An antibody Fv against a thioredoxin-like protein

The target is a thioredoxin-like fold domain-containing protein from a Dehalococcoidia bacterium, possibly represented here by just one domain. The site spanned strands, loops and helices, with nonpolar side chains lying among charged ones.

Target sequence: MAQRELYLYVVDGCETCQRARARLESCKTIAARGTLVVRSLSEPSTKRPAALVGVPSVMLEGEIIAMGTPDCCAVGALLAAMDRE

Starting Fv: VH: EVQLQESGPSLVKPSQTLSLTCSVTGDSVRSGFWSWIRKFPGNKLEYMGYILFRDFAIYHPSLKSRISITRDTSKNQHYLQLSSVTTEDTATYYCANILTGYWGEGTLVTVSA VL: DIVLTQSPATLSVTPGDSVSLSCRASQSIDKQLHWYQQKSHESPRLLIKYAKTLESGIPSRFSGSGSGTDFTLSINSVETEDFGMYFCQQFDKWPYTFGGGTKLEIK

Co-folded model of the target and the binder:
Amino acid sequence: MAQRELYLYVVDGCETCQRARARLESCKTIAARGTLVVRSLSEPSTKRPAALVGVPSVMLEGEIIAMGTPDCCAVGALLAAMDRE
Amino acid sequence: EVQLQESGPSLVKPSQTLSLTCSVTGDSVRSGFWSWIRKFPGNKLEYMGYILFRDFAIYHPSLKSRISITRDTSKNQHYLQLSSVTTEDTATYYCANILTGYWGEGTLVTVSA
Amino acid sequence: DIVLTQSPATLSVTPGDSVSLSCRASQSIDKQLHWYQQKSHESPRLLIKYAKTLESGIPSRFSGSGSGTDFTLSINSVETEDFGMYFCQQFDKWPYTFGGGTKLEIK
């Protein structure tokens, strides 16, 4: 079963990053269709994508799809639309 | 250099559909946050919605029943349609990319009988 | 929706004055705030990203500060080209919202 990887980019001590992570981790519509991968830019080994403009950012297939605290329903709807392709 | 330019009618009658085009040069509309924002008389700004890759659009909840944002990657354009307009929709309409901070010059649309 | 309240509504100054413009959020938005400038008949111009990061090409006399609910745009030694409207915009939570603006005008 193919799983889409949803990337969340964060840094340490970021209040909005904590909210974004909690929101995405609790989202059943995302869990049904993909895997959340959290990347911390506070880790020296994390490679920053060229498209990234700030944190938190949610990325899918190399594209930024949400900034700030994401809307779980909107992200889930996007993943559902991609599955019908 | 990225440029955005709005085009469309400047006068629309109540109950009609407002249709605007954003033409983009210097960047591709295939990816990124392509947005419509309007400024009402009195300088109040409203973020109407945006379109993402794969033609998925996200809309302001108050507009969701009557707004459509689409794109044509072959023409490098994105579009706004707002149905059932009233005089309260009179505003200057901008297209923009929130990731890059680039905005068009804006186009005034007046809704009047 | 997150409400951004900008004050003062109008600020009248002489070139060379230093000024501070306020933006207050109805709930914490961390640092998820941009500042824009809009002169008459022009496109809005992004000045400050993420509360305090100066956009490329923007003069160093502009600076931003604050986090959470209280944010400030400062202009050291206002120049004649700085007169116009200033808006804050939050992108912490959809729908993204703007403040009502501060008009910076010549005294």

All structures and binding effects here came from computation, not experiment. Numbering is sequential along each chain. Antibody residues are marked heavy or light, and unmarked residues belong to the target.

At the start, the heavy chain covered the strand around Ile65 and the helix around Leu78, while the light chain made polar contacts with Glu15, Thr16 and Arg19. Both reached Met67. Each mutant was made from, and compared with, the best design so far.

Heavy F56Y + light Y96L was predicted to bind more weakly. The new tyrosine in CDR-H2 lay on Ala77 and Leu78 as phenylalanine had, its hydroxyl finding no partner, while the leucine in CDR-L3 lost a faint contact with Met67. Either mutation could have been responsible.

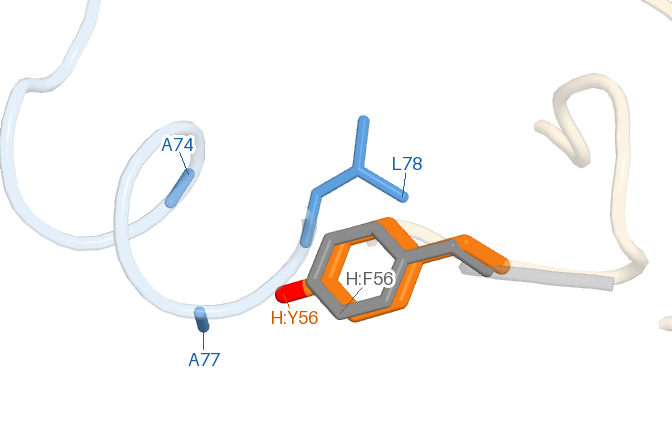
Heavy F56Y beside Ala74, Ala77 and Leu78, with the old side chain gray, the new one orange and target residues blue. Dashes in these pictures mark polar contacts in a single prediction; some don't hold up in repeat predictions, and the text doesn't count them.

With heavy L99D, computed binding went down sharply. This CDR-H3 leucine had rested against Ile64 and Met67, whereas aspartate only grazed Val53. A short, charged side chain was probably a poor match for that greasy surface.

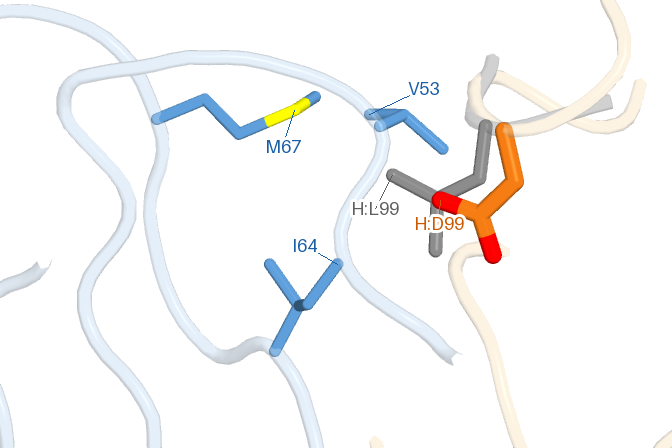
Heavy L99D with Val53, Ile64 and Met67.

Heavy Y50W was inferior by the score. The CDR-H2 tyrosine had brushed Ile65, but tryptophan made no lasting contact, and the backbone hydrogen bond from heavy Gly32 to Glu63 disappeared. The larger ring may have disturbed the neighboring loop.

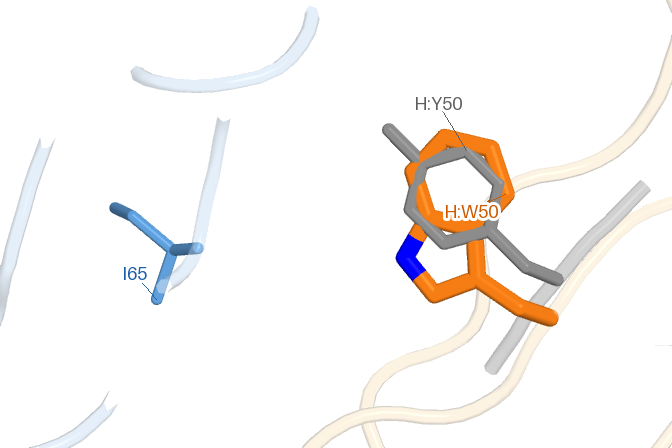
Heavy Y50W next to Ile65.

Predicted binding was weaker for heavy L52F + heavy F56L. In CDR-H2, the new phenylalanine kept Ile65 and reached Leu78, but the new leucine gave up Ala77. Heavy Gly32 again lost its bond to Glu63. Moving the ring within the loop apparently did not compensate.

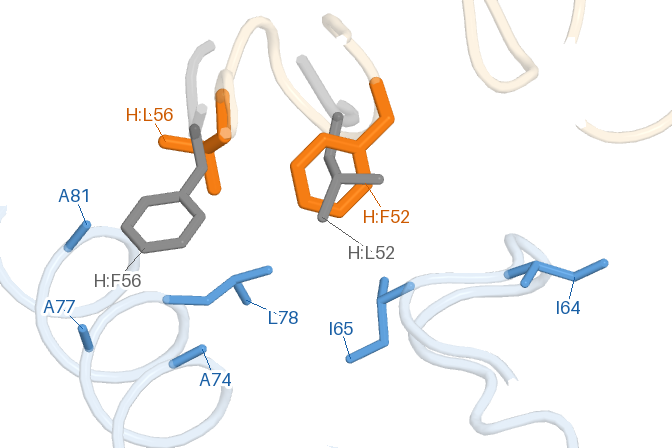
Heavy L52F and heavy F56L with Ile65, Ala77 and Leu78.

Heavy F56I + light Y50H also lowered computed binding. Isoleucine held Leu78 but not Ala77, and the CDR-L2 histidine only skimmed Val53, Gly54 and Val55, where tyrosine had lain against Gly54. Both smaller side chains seemed to cover less surface.

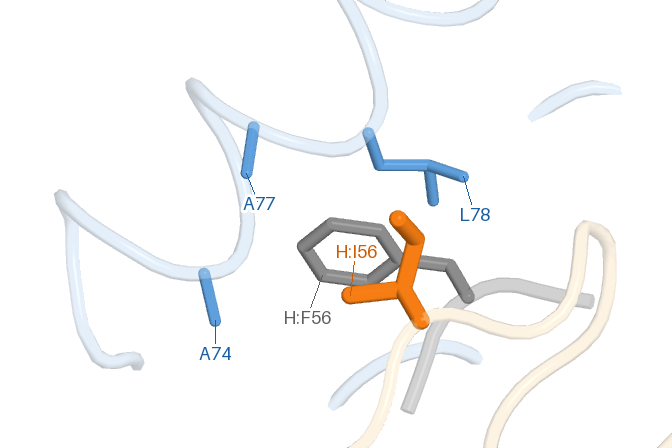
Heavy F56I near Ala74, Ala77 and Leu78.

Heavy I58L left predicted binding essentially unchanged and was not kept. Both isomers made only glancing contact with Ala74, so branching at this CDR-H2 position seemed to matter little.

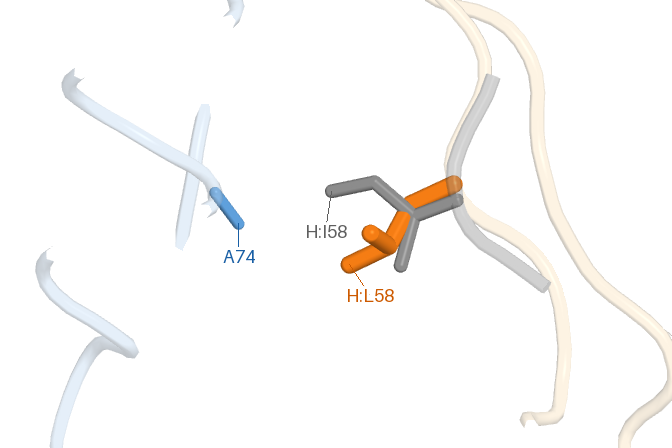
Heavy I58L beside Ala74.

Heavy L99A + light Y96L was predicted to bind far more weakly. Alanine lost Ile64 and Met67, and the light-chain leucine again made no steady contact. Although the mutations were not separated, this suggested that heavy position 99 needed nonpolar bulk, beyond simply being uncharged.

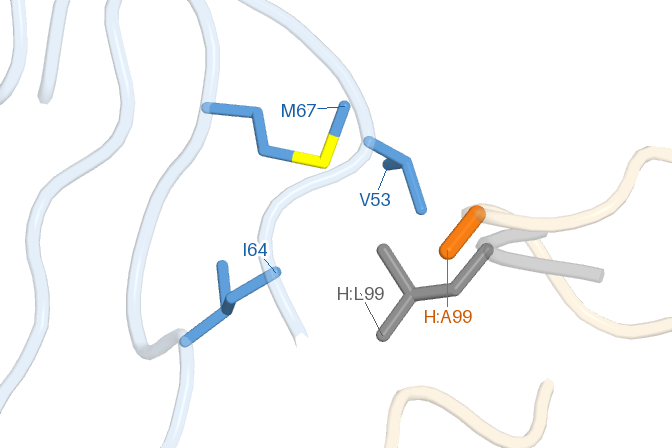
Heavy L99A with Val53, Ile64 and Met67.

With light F91S, computed binding went up, and this mutant became the best design so far. The CDR-L3 serine still touched Met67, and the gains came elsewhere. Heavy Tyr50 hydrogen-bonded to the Ile65 backbone, the light Ser28 backbone to Arg19, and the light Trp94 backbone to that of Thr69. Removing the bulky ring plausibly let the surrounding loops settle against the target.

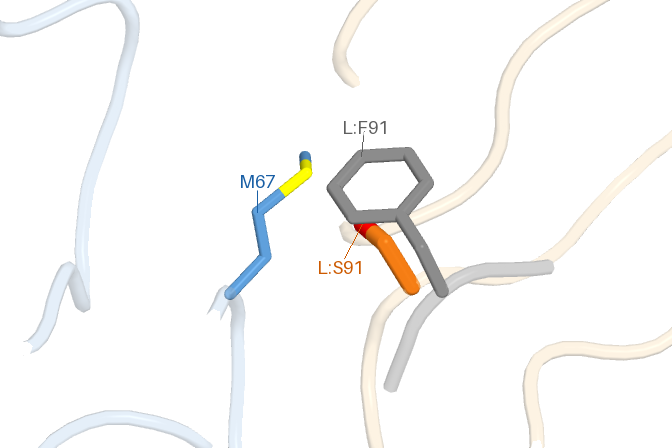
Light F91S next to Met67.

Light D30W + light Y96N was far inferior by the score. In CDR-L1, tryptophan lay across Glu15, Thr16 and Arg19 but lacked the aspartate's hydrogen bonds to the Glu15 and Thr16 backbone. Asparagine lost both the packing and the backbone hydrogen bond that light Tyr96 now made with Met67. The Fv shifted, and a new salt bridge from light Lys31 to Glu15 apparently could not make up the loss.

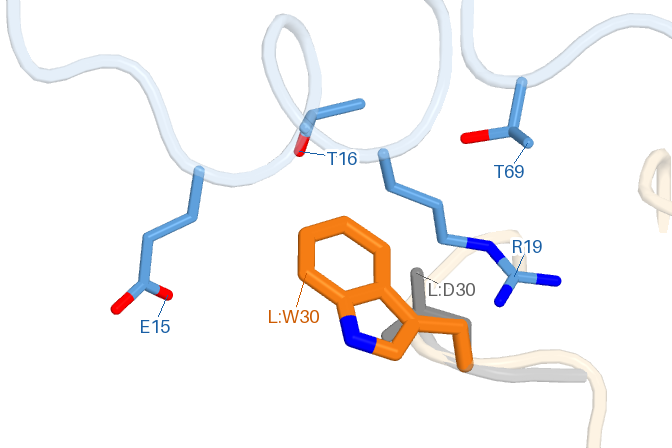
Light D30W with Glu15, Thr16, Arg19 and Thr69, the old binder laid onto the new pose.

Heavy I98F + light I29V was predicted to be very harmful. The CDR-H3 phenylalanine met Met67 as isoleucine had, and the CDR-L1 valine remained marginal to Thr16 and Arg19. However, heavy Phe33 came off Ile65 and Ala66, and heavy Tyr50 lost its hydrogen bond. Crowding near Met67 was one possible cause.

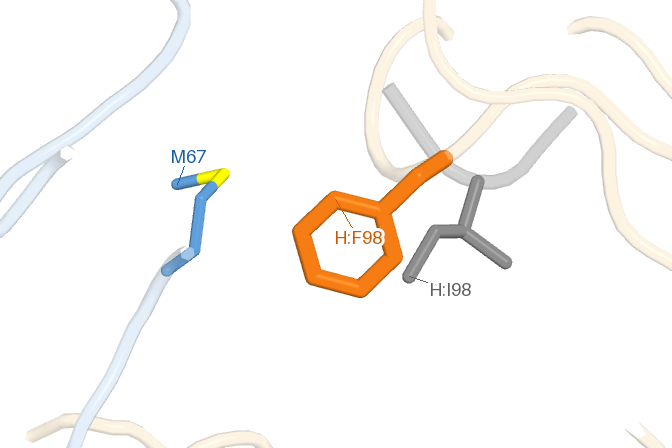
Heavy I98F beside Met67.

For heavy S31H + light D30K, predicted binding was much weaker, and the complex could not be modelled reliably. The CDR-H1 serine had hardly reached Glu63, while the aspartate had bonded to the backbone at Glu15 and Thr16. Lysine might seem a natural partner for Glu15, but it cannot accept hydrogen bonds as a carboxylate does. Without a dependable structure, that explanation remained a guess.

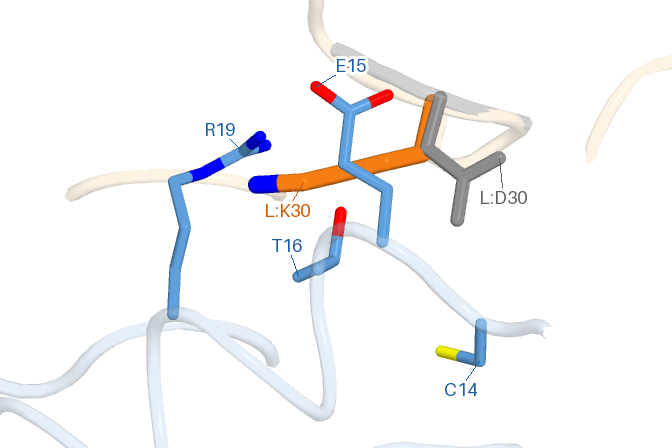
Light D30K near Cys14, Glu15, Thr16 and Arg19, the variant laid onto the earlier design's pose.

Computed binding fell steeply with heavy Y50F + light S28K. Lacking the hydroxyl, phenylalanine could not bond to the Ile65 backbone. The CDR-L1 lysine lost the serine's hydrogen bonds to Glu15 and Arg19 and formed no salt bridge in return. Light Trp94 also let go of Thr69, so much of what light F91S had brought was undone.

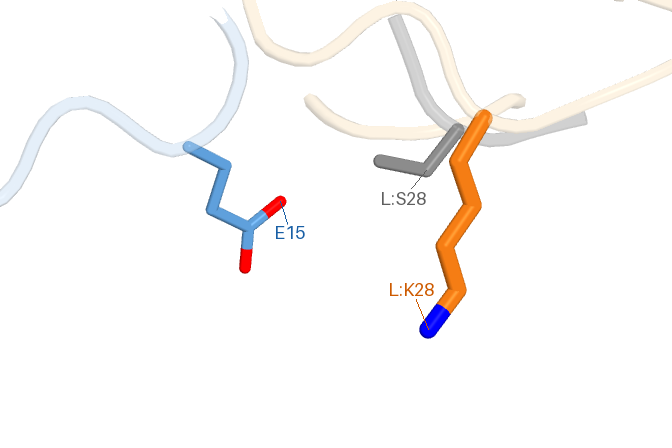
Light S28K next to Glu15.

Heavy F53D was predicted to bind more weakly. This CDR-H2 ring had covered Leu60, Glu61, Glu63 and Ile65. Aspartate gained a backbone hydrogen bond to Glu63, but surrendered the packing and placed its charge near that same glutamate, probably a poor trade.

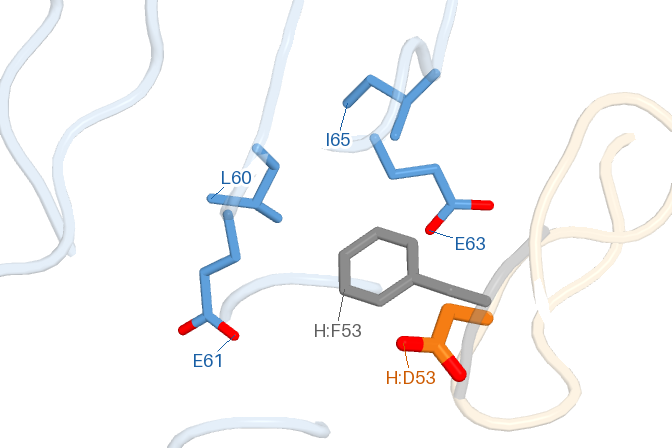
Heavy F53D with Leu60, Glu61, Glu63 and Ile65.

Heavy F33L + heavy F53L was superior by the score and became the best design so far, retaining light F91S. Heavy Leu33 in CDR-H1 kept Ile64 and Ile65 but left Ala66. Heavy Leu53 kept Leu60, Glu63 and Ile65 and exchanged Glu61 for Leu78, while light Tyr50 reached Met67. Flexible aliphatic side chains may have fitted this surface better than rings, though neither mutation could be credited alone.

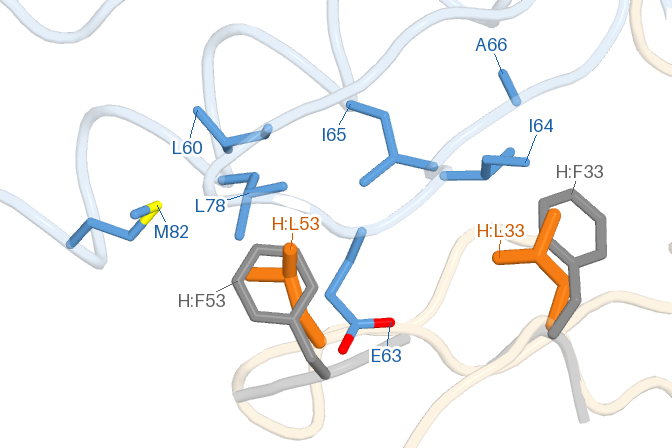
Heavy F33L and heavy F53L with Leu60, Glu63, Ile64, Ile65, Ala66 and Leu78.

Predicted binding was weaker with heavy R54H + light D30N. The CDR-H2 arginine had formed salt bridges with Glu61 and Glu85, despite lying near Arg4, and histidine replaced these with hydrogen bonds. Asparagine bonded to Thr16 but lost the aspartate's hold on the backbone. Relieving like-charge contacts at both positions was apparently worth less than the bonds given up.

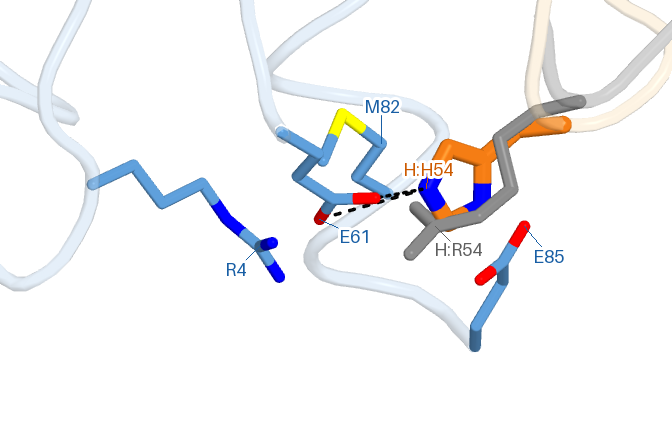
Heavy R54H among Arg4, Glu61, Met82 and Glu85.

Heavy R54Y + heavy F56H drove computed binding far down. Tyrosine hydrogen-bonded to Glu61 and still lay on Met82 and Glu85, but the salt bridges were gone. Histidine kept Ala77 and Leu78, though with a more polar ring. Light Trp94 and light Tyr96 also lost contacts, suggesting a disturbance beyond CDR-H2.

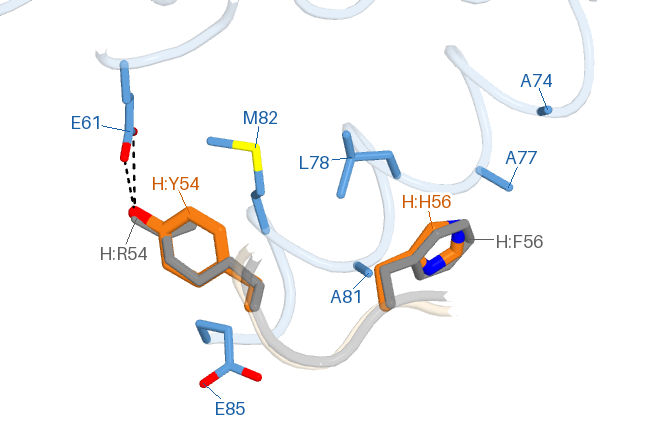
Heavy R54Y and heavy F56H with Glu61, Ala77, Leu78, Met82 and Glu85.

Heavy Y50F + light D30N was predicted to bind much more weakly. Phenylalanine only brushed Ile65, asparagine merely rested on Thr16, and light Ser28 lost its bond to Glu15. These conservative mutations nearly preserved shape, so the missing hydrogen bonds to the target backbone were the likely cost.

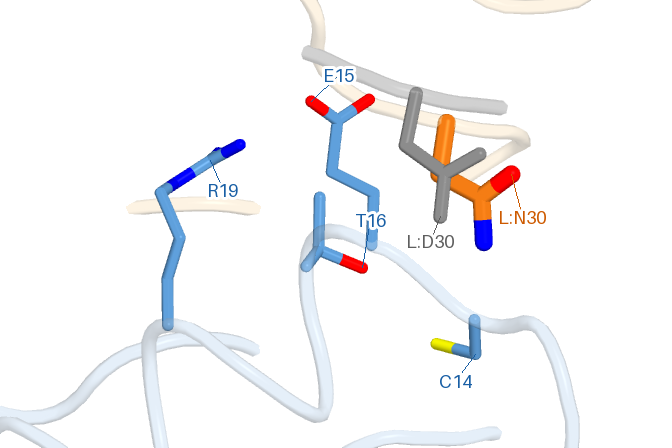
Light D30N near Cys14, Glu15, Thr16 and Arg19.

Heavy F56V was predicted to be harmful. Valine still touched Ala77 and Leu78, but heavy Leu33 left Ile64, heavy Leu53 left Leu60, and heavy Tyr50 lost its hydrogen bond. The phenyl ring may have helped seat the heavy chain as a whole.

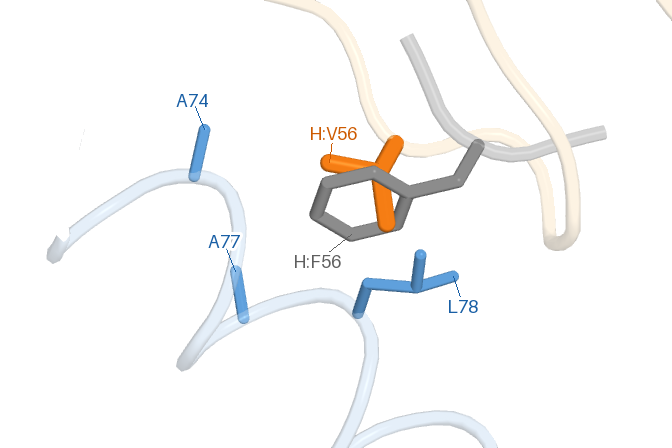
Heavy F56V beside Ala74, Ala77 and Leu78.

The best design overall carried heavy F33L + heavy F53L + light F91S. Its predicted binding was much stronger than that of the starting Fv, and its interface was modelled with confidence.

Final Fv: VH: EVQLQESGPSLVKPSQTLSLTCSVTGDSVRSGLWSWIRKFPGNKLEYMGYILLRDFAIYHPSLKSRISITRDTSKNQHYLQLSSVTTEDTATYYCANILTGYWGEGTLVTVSA VL: DIVLTQSPATLSVTPGDSVSLSCRASQSIDKQLHWYQQKSHESPRLLIKYAKTLESGIPSRFSGSGSGTDFTLSINSVETEDFGMYFCQQSDKWPYTFGGGTKLEIK

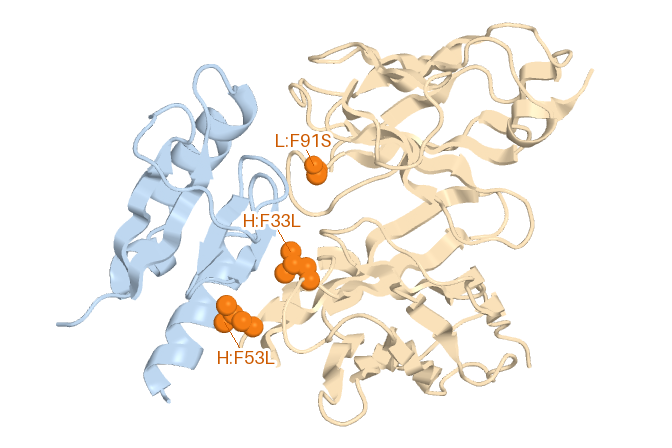
The final complex, with the target pale blue, the binder pale orange and side chains that differ from the start as orange spheres.

For this target, the predictions favored a nonpolar core held in place by hydrogen bonds to exposed backbone. Leucines at heavy 33, 52, 53 and 99 covered the surface formed by Leu60, Ile64, Ile65 and Met67, and heavy Phe56 lay on Ala77 and Leu78. A small residue at light 91 appeared to let this arrangement close, while heavy 58 accepted either isoleucine or leucine.

The favored polar partners were heavy Tyr50 for the Ile65 backbone, light Tyr96 for the Met67 backbone, light Ser28 and light Asp30 around Glu15, and heavy Arg54 for Glu61 and Glu85. Evidence for most of these came from paired mutations and was therefore less certain. Light Asp92 and light Trp94, never varied, held Arg19 and Thr69. The predictions argued against acidic residues in the core, shrinking heavy 56 or 99, enlarging heavy 50, and sacrificing established hydrogen bonds or salt bridges merely to avoid a nearby like charge.